# Reshaping a nanobody against a fungal YCII-related domain

The target, a YCII-related domain-containing protein from Agaricomycetes: MSAASTADCAPKKHLFMVYAPDKTEEGTLARRLAVREQHLAASKPRHESGLTRVGGMFTTPEGVTSPDAPKHMLGSLMIYEAESIEQVKEIIENDIYYTSGVWDPARMVIAPFFTGHPI

The starting nanobody: QVQLVESGGGLVQAGGSLRLSCAASGRTFSTYVMGWFRQAPGKERESVAAISISGGSAHYADSVKGRFTISRDNSKNTVYLQMNSLKPEDTAVYYCAAVSEKDVDGDGLKFYWGQGTQVTVSS

Here is the predicted structure of the unmutated complex.
């Protein structure tokens, strides 16, 4: 921006992907069940505002081998449209699935996401 | 598919105890994570406790930790909620729920719900 400009630059938003696998220990699904409503309630405003562009769960590959194949849940996948990676990290680290130990921080990936086609 | 029937609710004085039972019908009880939920009038349904398939791991809402104990008996296809030191704010309809690691419904986990049992705690 020139030194003579009085216009503020609008914040630029970017896409970020979050790969959030669940812990593999036996009690993890029970923990997810116990805190699920809190997680969904906190997530709802982000879905409604469009900050969350994609949100869902992922499974083992067997889940798509037939219409009735069993699906074994492995974790969560999100794509956020946010101003910074720090904003996304704050959302994730304050999520009850993170703080209660449903998601596995050691395997989690948070990264900028660039696509050739709009989502 | 599983069907769940809760029992053991009732009226109790503050400081008292109740034990809820949830009898499951179906061949696959031992494949479900089991939980207890409650809904007070005018409030959203909230989780209370959940127990792993083996019974080796139990988890509780902060409001009931140290007072409530979830347990399961896979030989009787039953899950229990022992509620001690009851408070008026524990008044609610209590629901049993089952979810399988292998059962999902469209875009999420598949829940099987009981009909609920009323718990009323008088001051």
């Amino acid at each position: 921006m020139s030194a003579a400009s009085t216009a503020d630059c609008a914040p630029k938003k970017h896409l970020f992907m979050v790969y959030a696998p669940d812990k593999t220990e036996e009690g993890t699904l029970a923990r997810r069940l116990a805190v699920r409503e809190q997680h969904l309630a906190a997530s709802k405003p982000r879905h409604e505002s469009g900050l969350t562009r994609v949100g869902g769960m992922f499974t083992t590959p067997e889940g798509v081998t037939s219409p009735d194949a069993p699906k074994h849940m492995l974790g969560s996948l999100m794509i956020y449209e946010a101003e910074s990676i720090e904003q996304v990290k704050e959302i994730i680290e304050n999520d009850i699935y993170y703080t209660s130990g449903v998601w596995d921080p050691a395997r989690m990936v948070i990264a900028p996401f660039f696509t050739g086609h709009p989502i | 598919q599983v069907q769940l029937v809760e029992s053991g609710g009732g009226l109790v004085q503050a400081g008292g105890s109740l034990r809820l039972s949830c009898a499951a019908s179906g061949r696959t009880f031992s494949t479900y994570v089991m939980g207890w939920f409650r809904q007070a009038p005018g409030k959203e349904r909230e989780s209370v406790a959940a127990i792993s398939i083996s019974g080796g791991s139990a988890h509780y809402a902060d409001s009931v930790k140290g007072r409530f104990t979830i347990s399961r008996d896979n030989s009787k296809n039953t899950v229990y909620l022992q509620m001690n030191s009851l408070k008026p704010e524990d008044t609610a309809v209590y629901y049993c729920a089952a979810v399988s690691e292998k059962d999902v419904d469209g875009d999420g986990l598949k829940f099987y719900w009981g009909q609920g049992t009323q718990v009323t705690v008088s001051s």

The site on the target comprised a helical stretch from Gly27 to Leu40, the loop residue Glu26 just before it, a strand segment from Gly55 to Met57, and a loop from Asp68 to Met73. Numbering runs sequentially along each chain, without an antibody scheme.

Every structure and binding effect here was computed, so read each as a prediction rather than a measurement. In each round, a script made substitutions in the template, the best design so far. The first template was the starting nanobody, which had no reliable modeled position on the target.

## The base of CDR2

Round 1 tried Ile51Asn/Ser52Asn, and predicted affinity decreased. The pair placed two polar amides side by side in CDR2, one at the expense of a hydrophobic residue. Neither the template nor the variant docked convincingly, so there were no contacts to explain the loss.

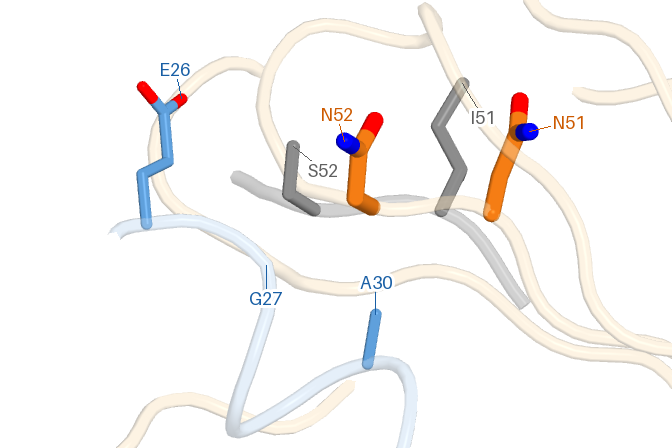
Ile51Asn/Ser52Asn near the target's Glu26, Gly27 and Ala30, with old side chains in gray, new ones in orange and target residues in blue. The close-ups each come from a single predicted structure, whose polar contacts are dashed; the text counts only contacts that most of the models share.

Ile51Leu, in round 2, left predicted affinity about where it was. Leucine has the size and greasiness of isoleucine but branches one carbon farther out. The binder's placement remained uncertain, and the template kept Ile51.

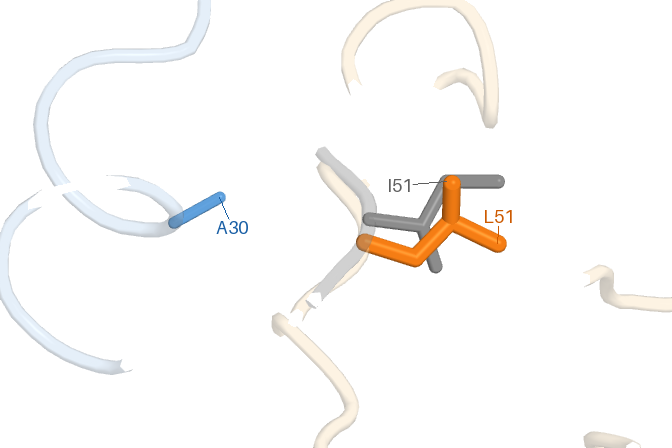
Ile51Leu with the target's Ala30.

## The flanks of CDR3

Round 3 paired a CDR1 change with one in CDR3, Gly35Tyr/Phe111Tyr, for a predicted loss. The first put a large ring where there had been no side chain, while the second added only a hydroxyl. With no trustworthy complex to inspect, the loss could not be traced to either, and both were dropped.

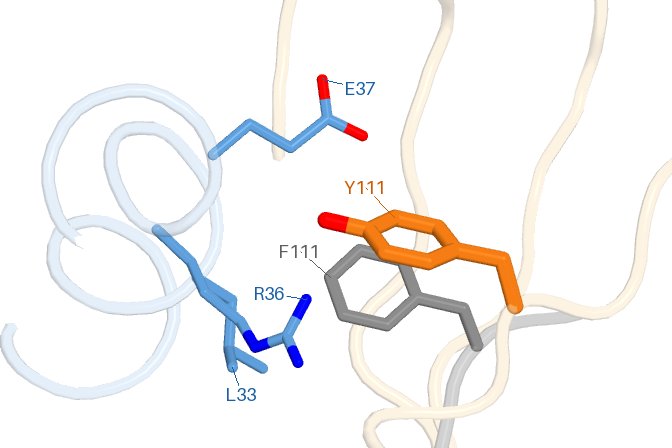
Phe111Tyr with the target's Leu33, Arg36 and Glu37.

In round 4, Leu109Tyr made no real difference to predicted affinity and was not kept. The binder still lacked a settled position, so this said little about how an aromatic ring at 109 would fit a formed interface.

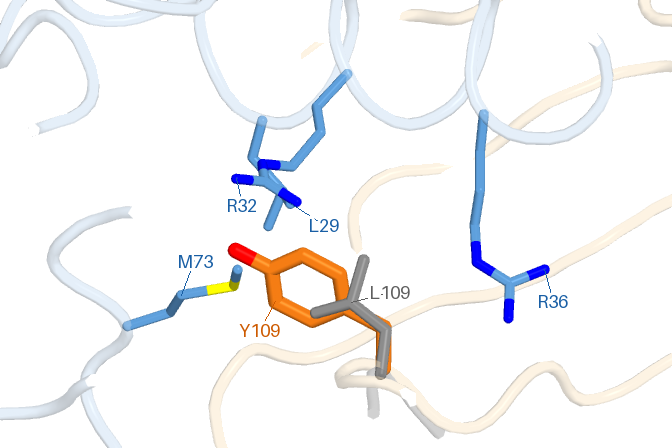
Leu109Tyr with the target's Leu29, Arg32, Arg36 and Met73.

Val99Leu/Phe111Tyr came in round 5 and produced a large predicted gain. The nanobody now docked in a defined way. Its Leu99 lay against the target's Leu29 and Leu33, and its Tyr111 against the target's Leu33 and Arg36. Leucine's extra reach plausibly helped cover the nonpolar face of the helix, while a tyrosine ring suits both a leucine and the flat end of an arginine. Neither substitution was tested alone, so they shared the credit, and both entered the template.

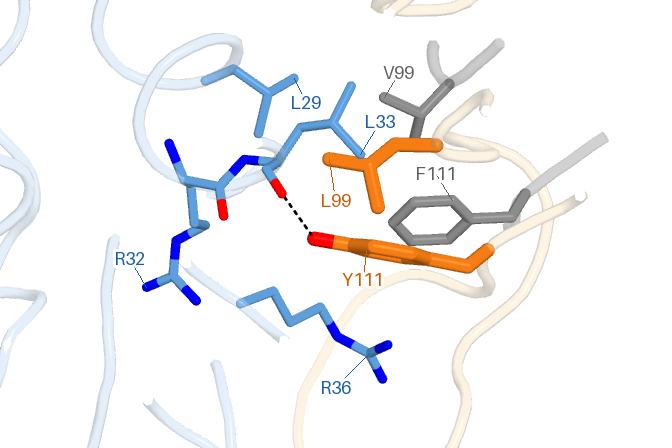
Val99Leu/Phe111Tyr with the target's Leu29, Arg32, Leu33 and Arg36.

With Lys102Gly/Leu109Phe in round 6, predicted affinity fell sharply. The binder's Lys102 had grazed the target's Pro70 and Lys71, and glycine only brushed Lys71. Leu109 had rested on the target's Met57 and Met73. Phe109 kept Met73 but traded Met57 for Leu29, Arg32 and Arg36, and its backbone hydrogen-bonded to Arg36.

The binder's Asp107 also gained a salt bridge to that arginine, but its Ser52 and Leu99 lost their packing on the target's Glu26 and Leu29, respectively. The new contacts apparently did not make up for the old ones, and the pair was discarded.

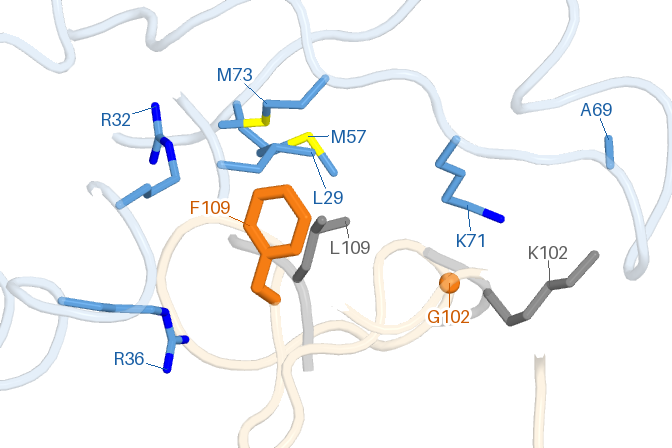
Lys102Gly/Leu109Phe with target residues including Leu29, Arg36, Met57, Lys71 and Met73.

Round 7 tested Leu109Trp alone, and the predicted loss was large. Where leucine had nestled against the target's two methionines, tryptophan left the binder without a dependable placement. In the docked template, this spot probably suited a compact aliphatic side chain better than a broad, rigid ring system. Leu109 stayed.

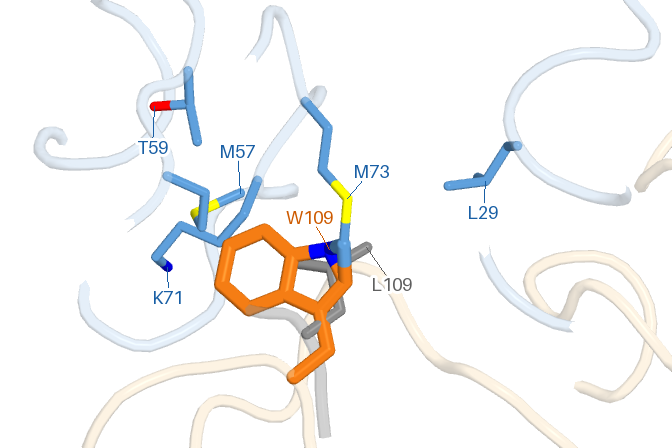
Leu109Trp with the target's Leu29, Met57, Thr59, Lys71 and Met73.

## Along the target's helix

Predicted affinity held roughly steady with Ser52Asn/Gly55Ile in round 8. The binder's Ser52 had packed against and hydrogen-bonded to the target's Glu26, whereas Asn52 only skimmed the target's Leu29. The binder's Ser54 lost its hydrogen bond to Glu26 too, and Leu99 came off the target's Leu33.

In exchange, Ile55 packed on Glu26, which the glycine had hardly reached. The binder's Tyr32 settled against the target's Leu29 and Lys71, with a hydrogen bond to the lysine's backbone. The trade seemed about even, and the template was unchanged.

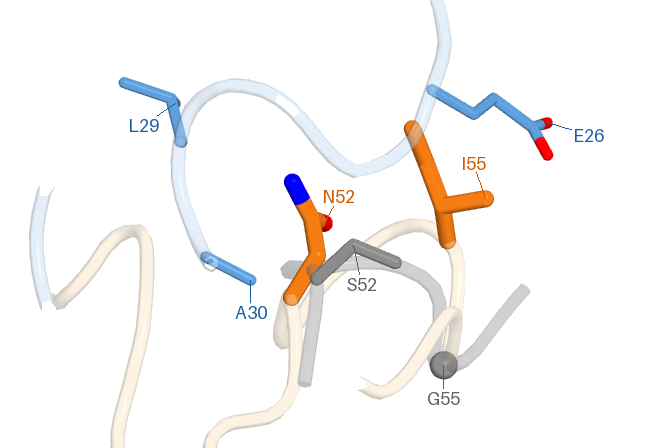
Ser52Asn/Gly55Ile with the target's Glu26, Leu29 and Ala30.

Round 9, Leu109Phe/Tyr111Phe, brought a steep predicted loss. In the template, Leu109 covered the target's Met57 and Met73, and Tyr111 its Leu33 and Arg36. With phenylalanine at both positions, no reliable docking remained. Extra bulk at 109, the missing hydroxyl at 111, or both could have been responsible, and neither substitution was kept.

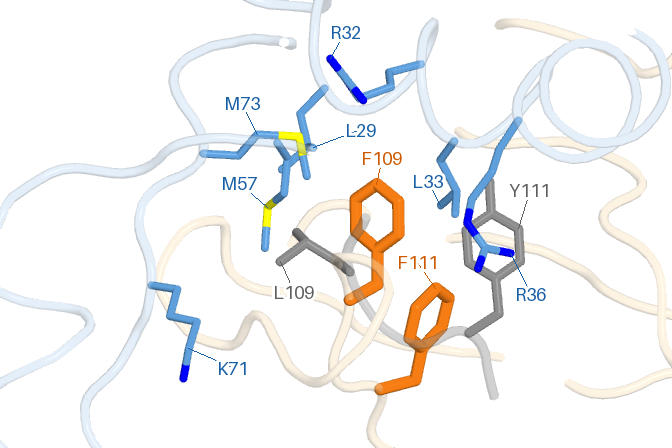
Leu109Phe/Tyr111Phe with target residues including Leu33, Arg36, Met57 and Met73.

In round 10, Ile53Arg increased predicted affinity by a wide margin. This CDR2 isoleucine had made no consistent contact, and the arginine only grazed the target's Leu29. Over in CDR3, the backbone of Lys102 gained a hydrogen bond to the target's Lys71. Replacing a hydrophobic side chain with a flexible, charged one may have let the binder settle differently, but these modest contacts did not explain so large an effect. Arg53 joined the template.

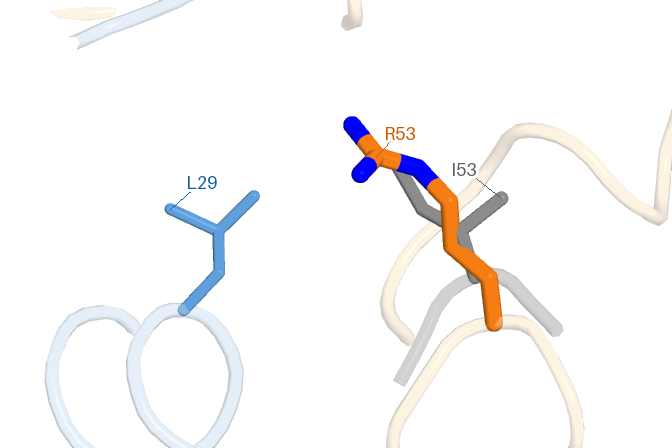
Ile53Arg with the target's Leu29.

Val33Phe, the substitution in round 11, caused a large predicted loss. The binder's Val33, in CDR1, had fitted against Leu29, Ala30 and Leu33 on the target's helix. With phenylalanine, the complex no longer took a definite shape. A small branched side chain probably already filled the space, leaving no room for a ring, so valine remained.

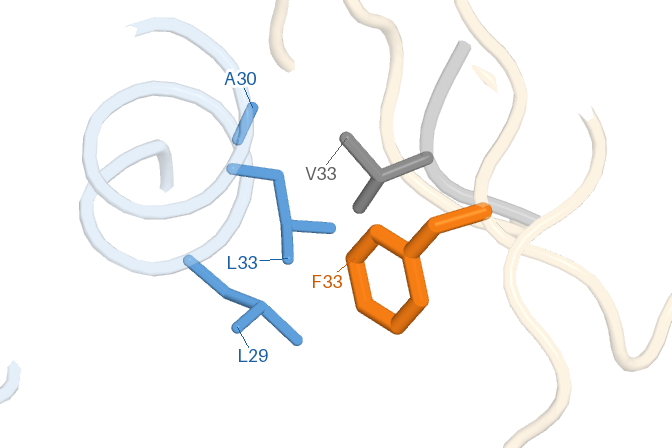
The binder's Val33Phe with the target's Leu29, Ala30 and Leu33.

Round 12 applied Leu109Phe/Tyr111Phe to the template that now carried Arg53, and predicted affinity dropped heavily. This time the binder stayed docked. Phe109 kept leucine's contacts with the target's Met57, Lys71 and Met73 and added Leu29. Phe111 still lay on the target's Leu33 and Arg36, but without a hydroxyl it lost tyrosine's hydrogen bond to the Leu33 backbone.

Elsewhere, the binder's His59 shifted from the target's Ala34 toward Gly27 and Ala30, and Asp107 hydrogen-bonded to the target's His39. Ser52 lost its packing on Glu26, and Lys102 its bond to Lys71. The missing tyrosine bond was a plausible cost, though it could not be separated from the change at 109. The pair was set aside.

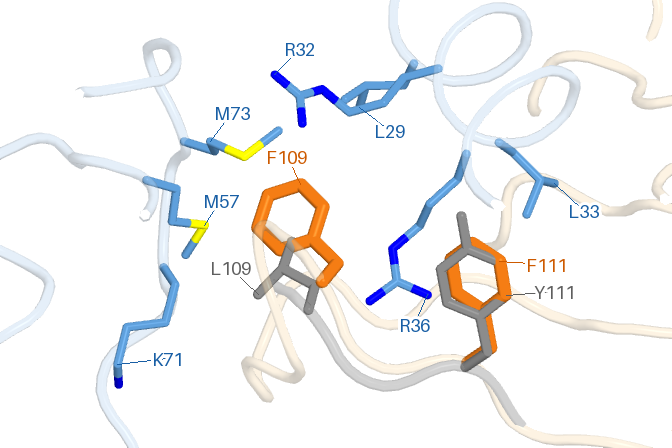
Leu109Phe/Tyr111Phe with target residues including Leu29, Leu33, Arg36, Met57, Lys71 and Met73.

Gly56Ala/Ser57Ala, in the binder's CDR2, gave a predicted gain in round 13. Position 56 lightly touched the target's Glu26 both before and after. Ser57 had brushed the target's Glu26 and Gly27, and Ala57 brushed only Gly27. These contacts offered no clear explanation, although alanine allows fewer backbone conformations than glycine and may have steadied the loop. Both substitutions were carried forward.

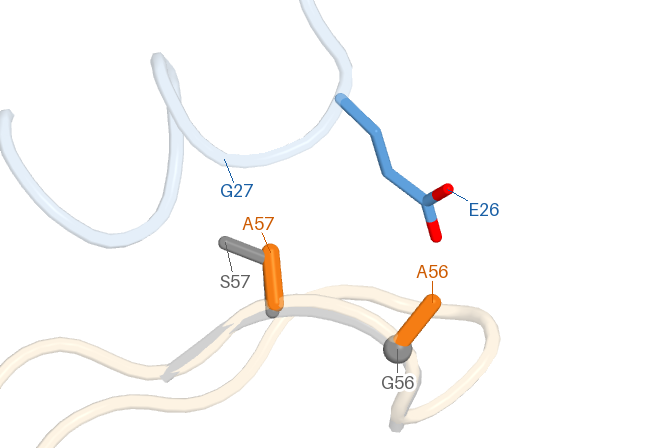
The binder's Gly56Ala/Ser57Ala with the target's Glu26 and Gly27.

## The loop tips and their charged partners

Round 14 introduced Gly106Leu/Asp107Glu into CDR3, and predicted affinity decreased. Gly106 had just reached the target's Arg36, while Leu106 found no steady partner. Asp107 had formed a salt bridge with Arg36 and packed on the target's Gly56. Glu107, with the same charge and one more carbon, lay against the target's Leu40 instead.

The binder also lost the salt bridge from Lys102 to the target's Asp68 and the hydrogen bond from the Asp105 backbone to Arg36. This stretch may have needed glycine's flexibility, aspartate's shorter reach, or both, and the template kept the two.

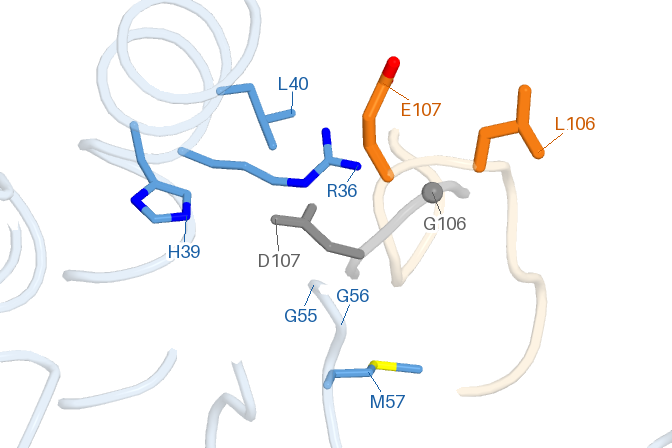
Gly106Leu/Asp107Glu with target residues including Arg36, Leu40 and Gly56.

For Ser54Arg in round 15, the prediction was essentially no change in affinity. This CDR2 serine had hydrogen-bonded to the target's Glu26, and arginine replaced that with packing and a salt bridge. Ordering a long side chain and stripping water from two charges can cost about as much as the pairing returns, which may have happened here. Ser54 stayed.

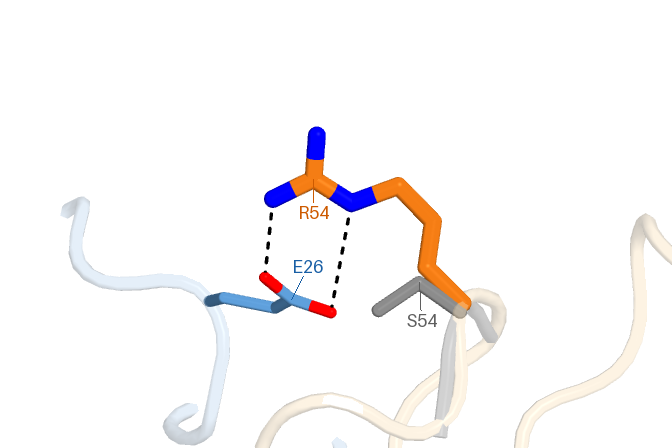
Ser54Arg with the target's Glu26.

Asp105Asn, in round 16, led to a large predicted loss. The Asp105 backbone had hydrogen-bonded to the target's Arg36, but Asn105 made no lasting contact. The binder's Asp107 lost its salt bridge to Arg36, and Lys102 lost its bonds to the target's Asp68 and Lys71. New contacts from the binder's Leu99, Glu101 and Trp113 to the target's Leu33, His72 and Glu37, respectively, did not compensate.

Asparagine has the same backbone and nearly the same shape as aspartate. The carboxylate therefore probably mattered indirectly, by organizing CDR3 or through attraction to the nearby arginine. The template retained Asp105.

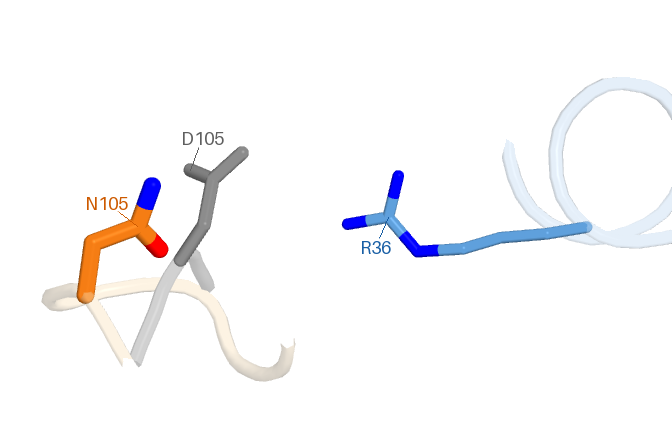
Asp105Asn with the target's Arg36.

Predicted affinity decreased markedly with Leu99Ala/Ser100Asp in round 17. Leu99 had packed on the target's Leu29, while the shorter alanine only grazed Leu33. Position 100 had no stable target contact as either residue.

The binder's Leu109 picked up Leu29, and Glu101 hydrogen-bonded to the target's His72. Lys102 moved onto the target's Pro70, giving up Asp68 and its bond to Lys71. Lost hydrophobic cover could account for the result, but so could a new charge that disturbed the loop. Neither substitution was kept.

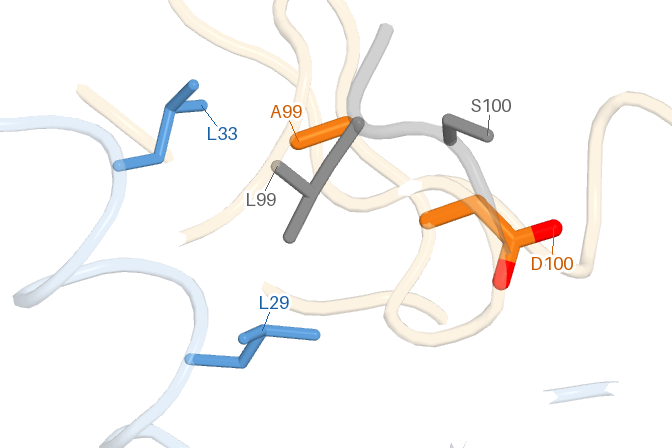
Leu99Ala/Ser100Asp with the target's Leu29 and Leu33.

Round 18 combined Gly108Trp/Tyr111Phe, at a large predicted loss. Gly108 had sat just within reach of the target's Arg36, Met57 and Met73, and tryptophan packed on Arg32 and Met73. Phe111 kept its packing but lacked the hydrogen bond to the target's Leu33 backbone.

The binder's Lys102 lost its salt bridge to Asp68, Asp105 its bond to Arg36, and Asp107 its contact with the target's Gly56. The bulky ring may have displaced the loop, though the missing hydroxyl could also have contributed. The template stood.

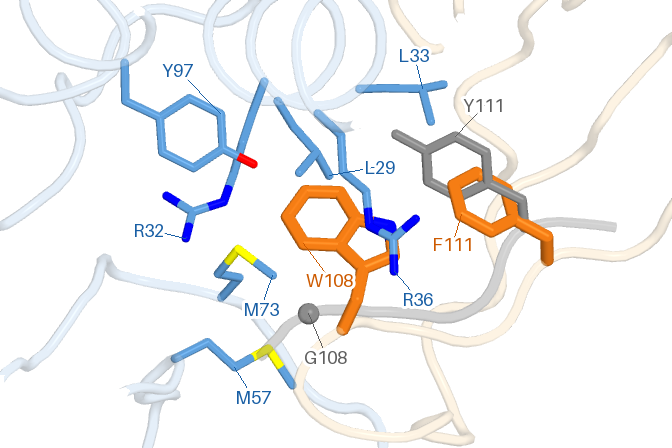
Gly108Trp/Tyr111Phe with target residues including Arg32, Leu33, Arg36, Met57 and Met73.

## What this target wants from a binder

The best design was the round 13 template, carrying Ile53Arg/Gly56Ala/Ser57Ala/Val99Leu/Phe111Tyr. It had a confidently modeled interface and a large predicted gain over the start.

Its sequence: QVQLVESGGGLVQAGGSLRLSCAASGRTFSTYVMGWFRQAPGKERESVAAISRSGAAAHYADSVKGRFTISRDNSKNTVYLQMNSLKPEDTAVYYCAALSEKDVDGDGLKYYWGQGTQVTVSS

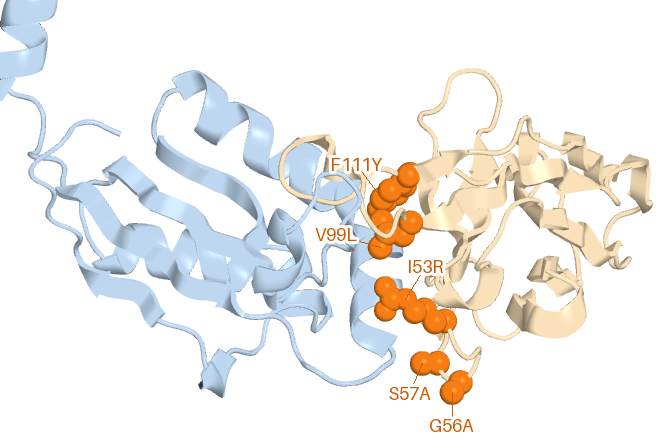
The whole final complex, with the target in pale blue, the binder in pale orange and side chains that differ from the start as orange spheres.

The predictions favored closely fitted hydrophobic cover for the target's Leu29, Ala30 and Leu33, supplied by the binder's small Val33, longer Leu99 and aromatic Tyr111. That tyrosine also lay on the target's Arg36 and hydrogen-bonded to the helix backbone. Beside the helix, the binder's aliphatic Val104 and Leu109 covered the target's Met57 and Lys71, with Leu109 also reaching Met73.

Around this core, the models favored acidic residues at binder positions 105 and 107, where the Asp105 backbone and the Asp107 side chain engaged the target's Arg36. The binder's Lys102 paired with the target's Asp68. In CDR2, Ser52 and Ser54 hydrogen-bonded to the target's Glu26, though alternatives there could fare about as well. Arg53 and the Ala56/Ala57 pair were favored despite little direct contact. Framework contacts, including a salt bridge from the binder's Arg45 to the target's Glu37, went untested.

The predictions argued against phenylalanine at binder position 33, tryptophan at 109 and neutralizing Asp105. Less certainly, because these came in pairs, they disfavored phenylalanine at 109 or 111, alanine at 99, and bulky replacements for Gly106 or Gly108. New contacts tended not to pay when they came at the expense of CDR3's bonds to the target's Arg36, Asp68 and Lys71.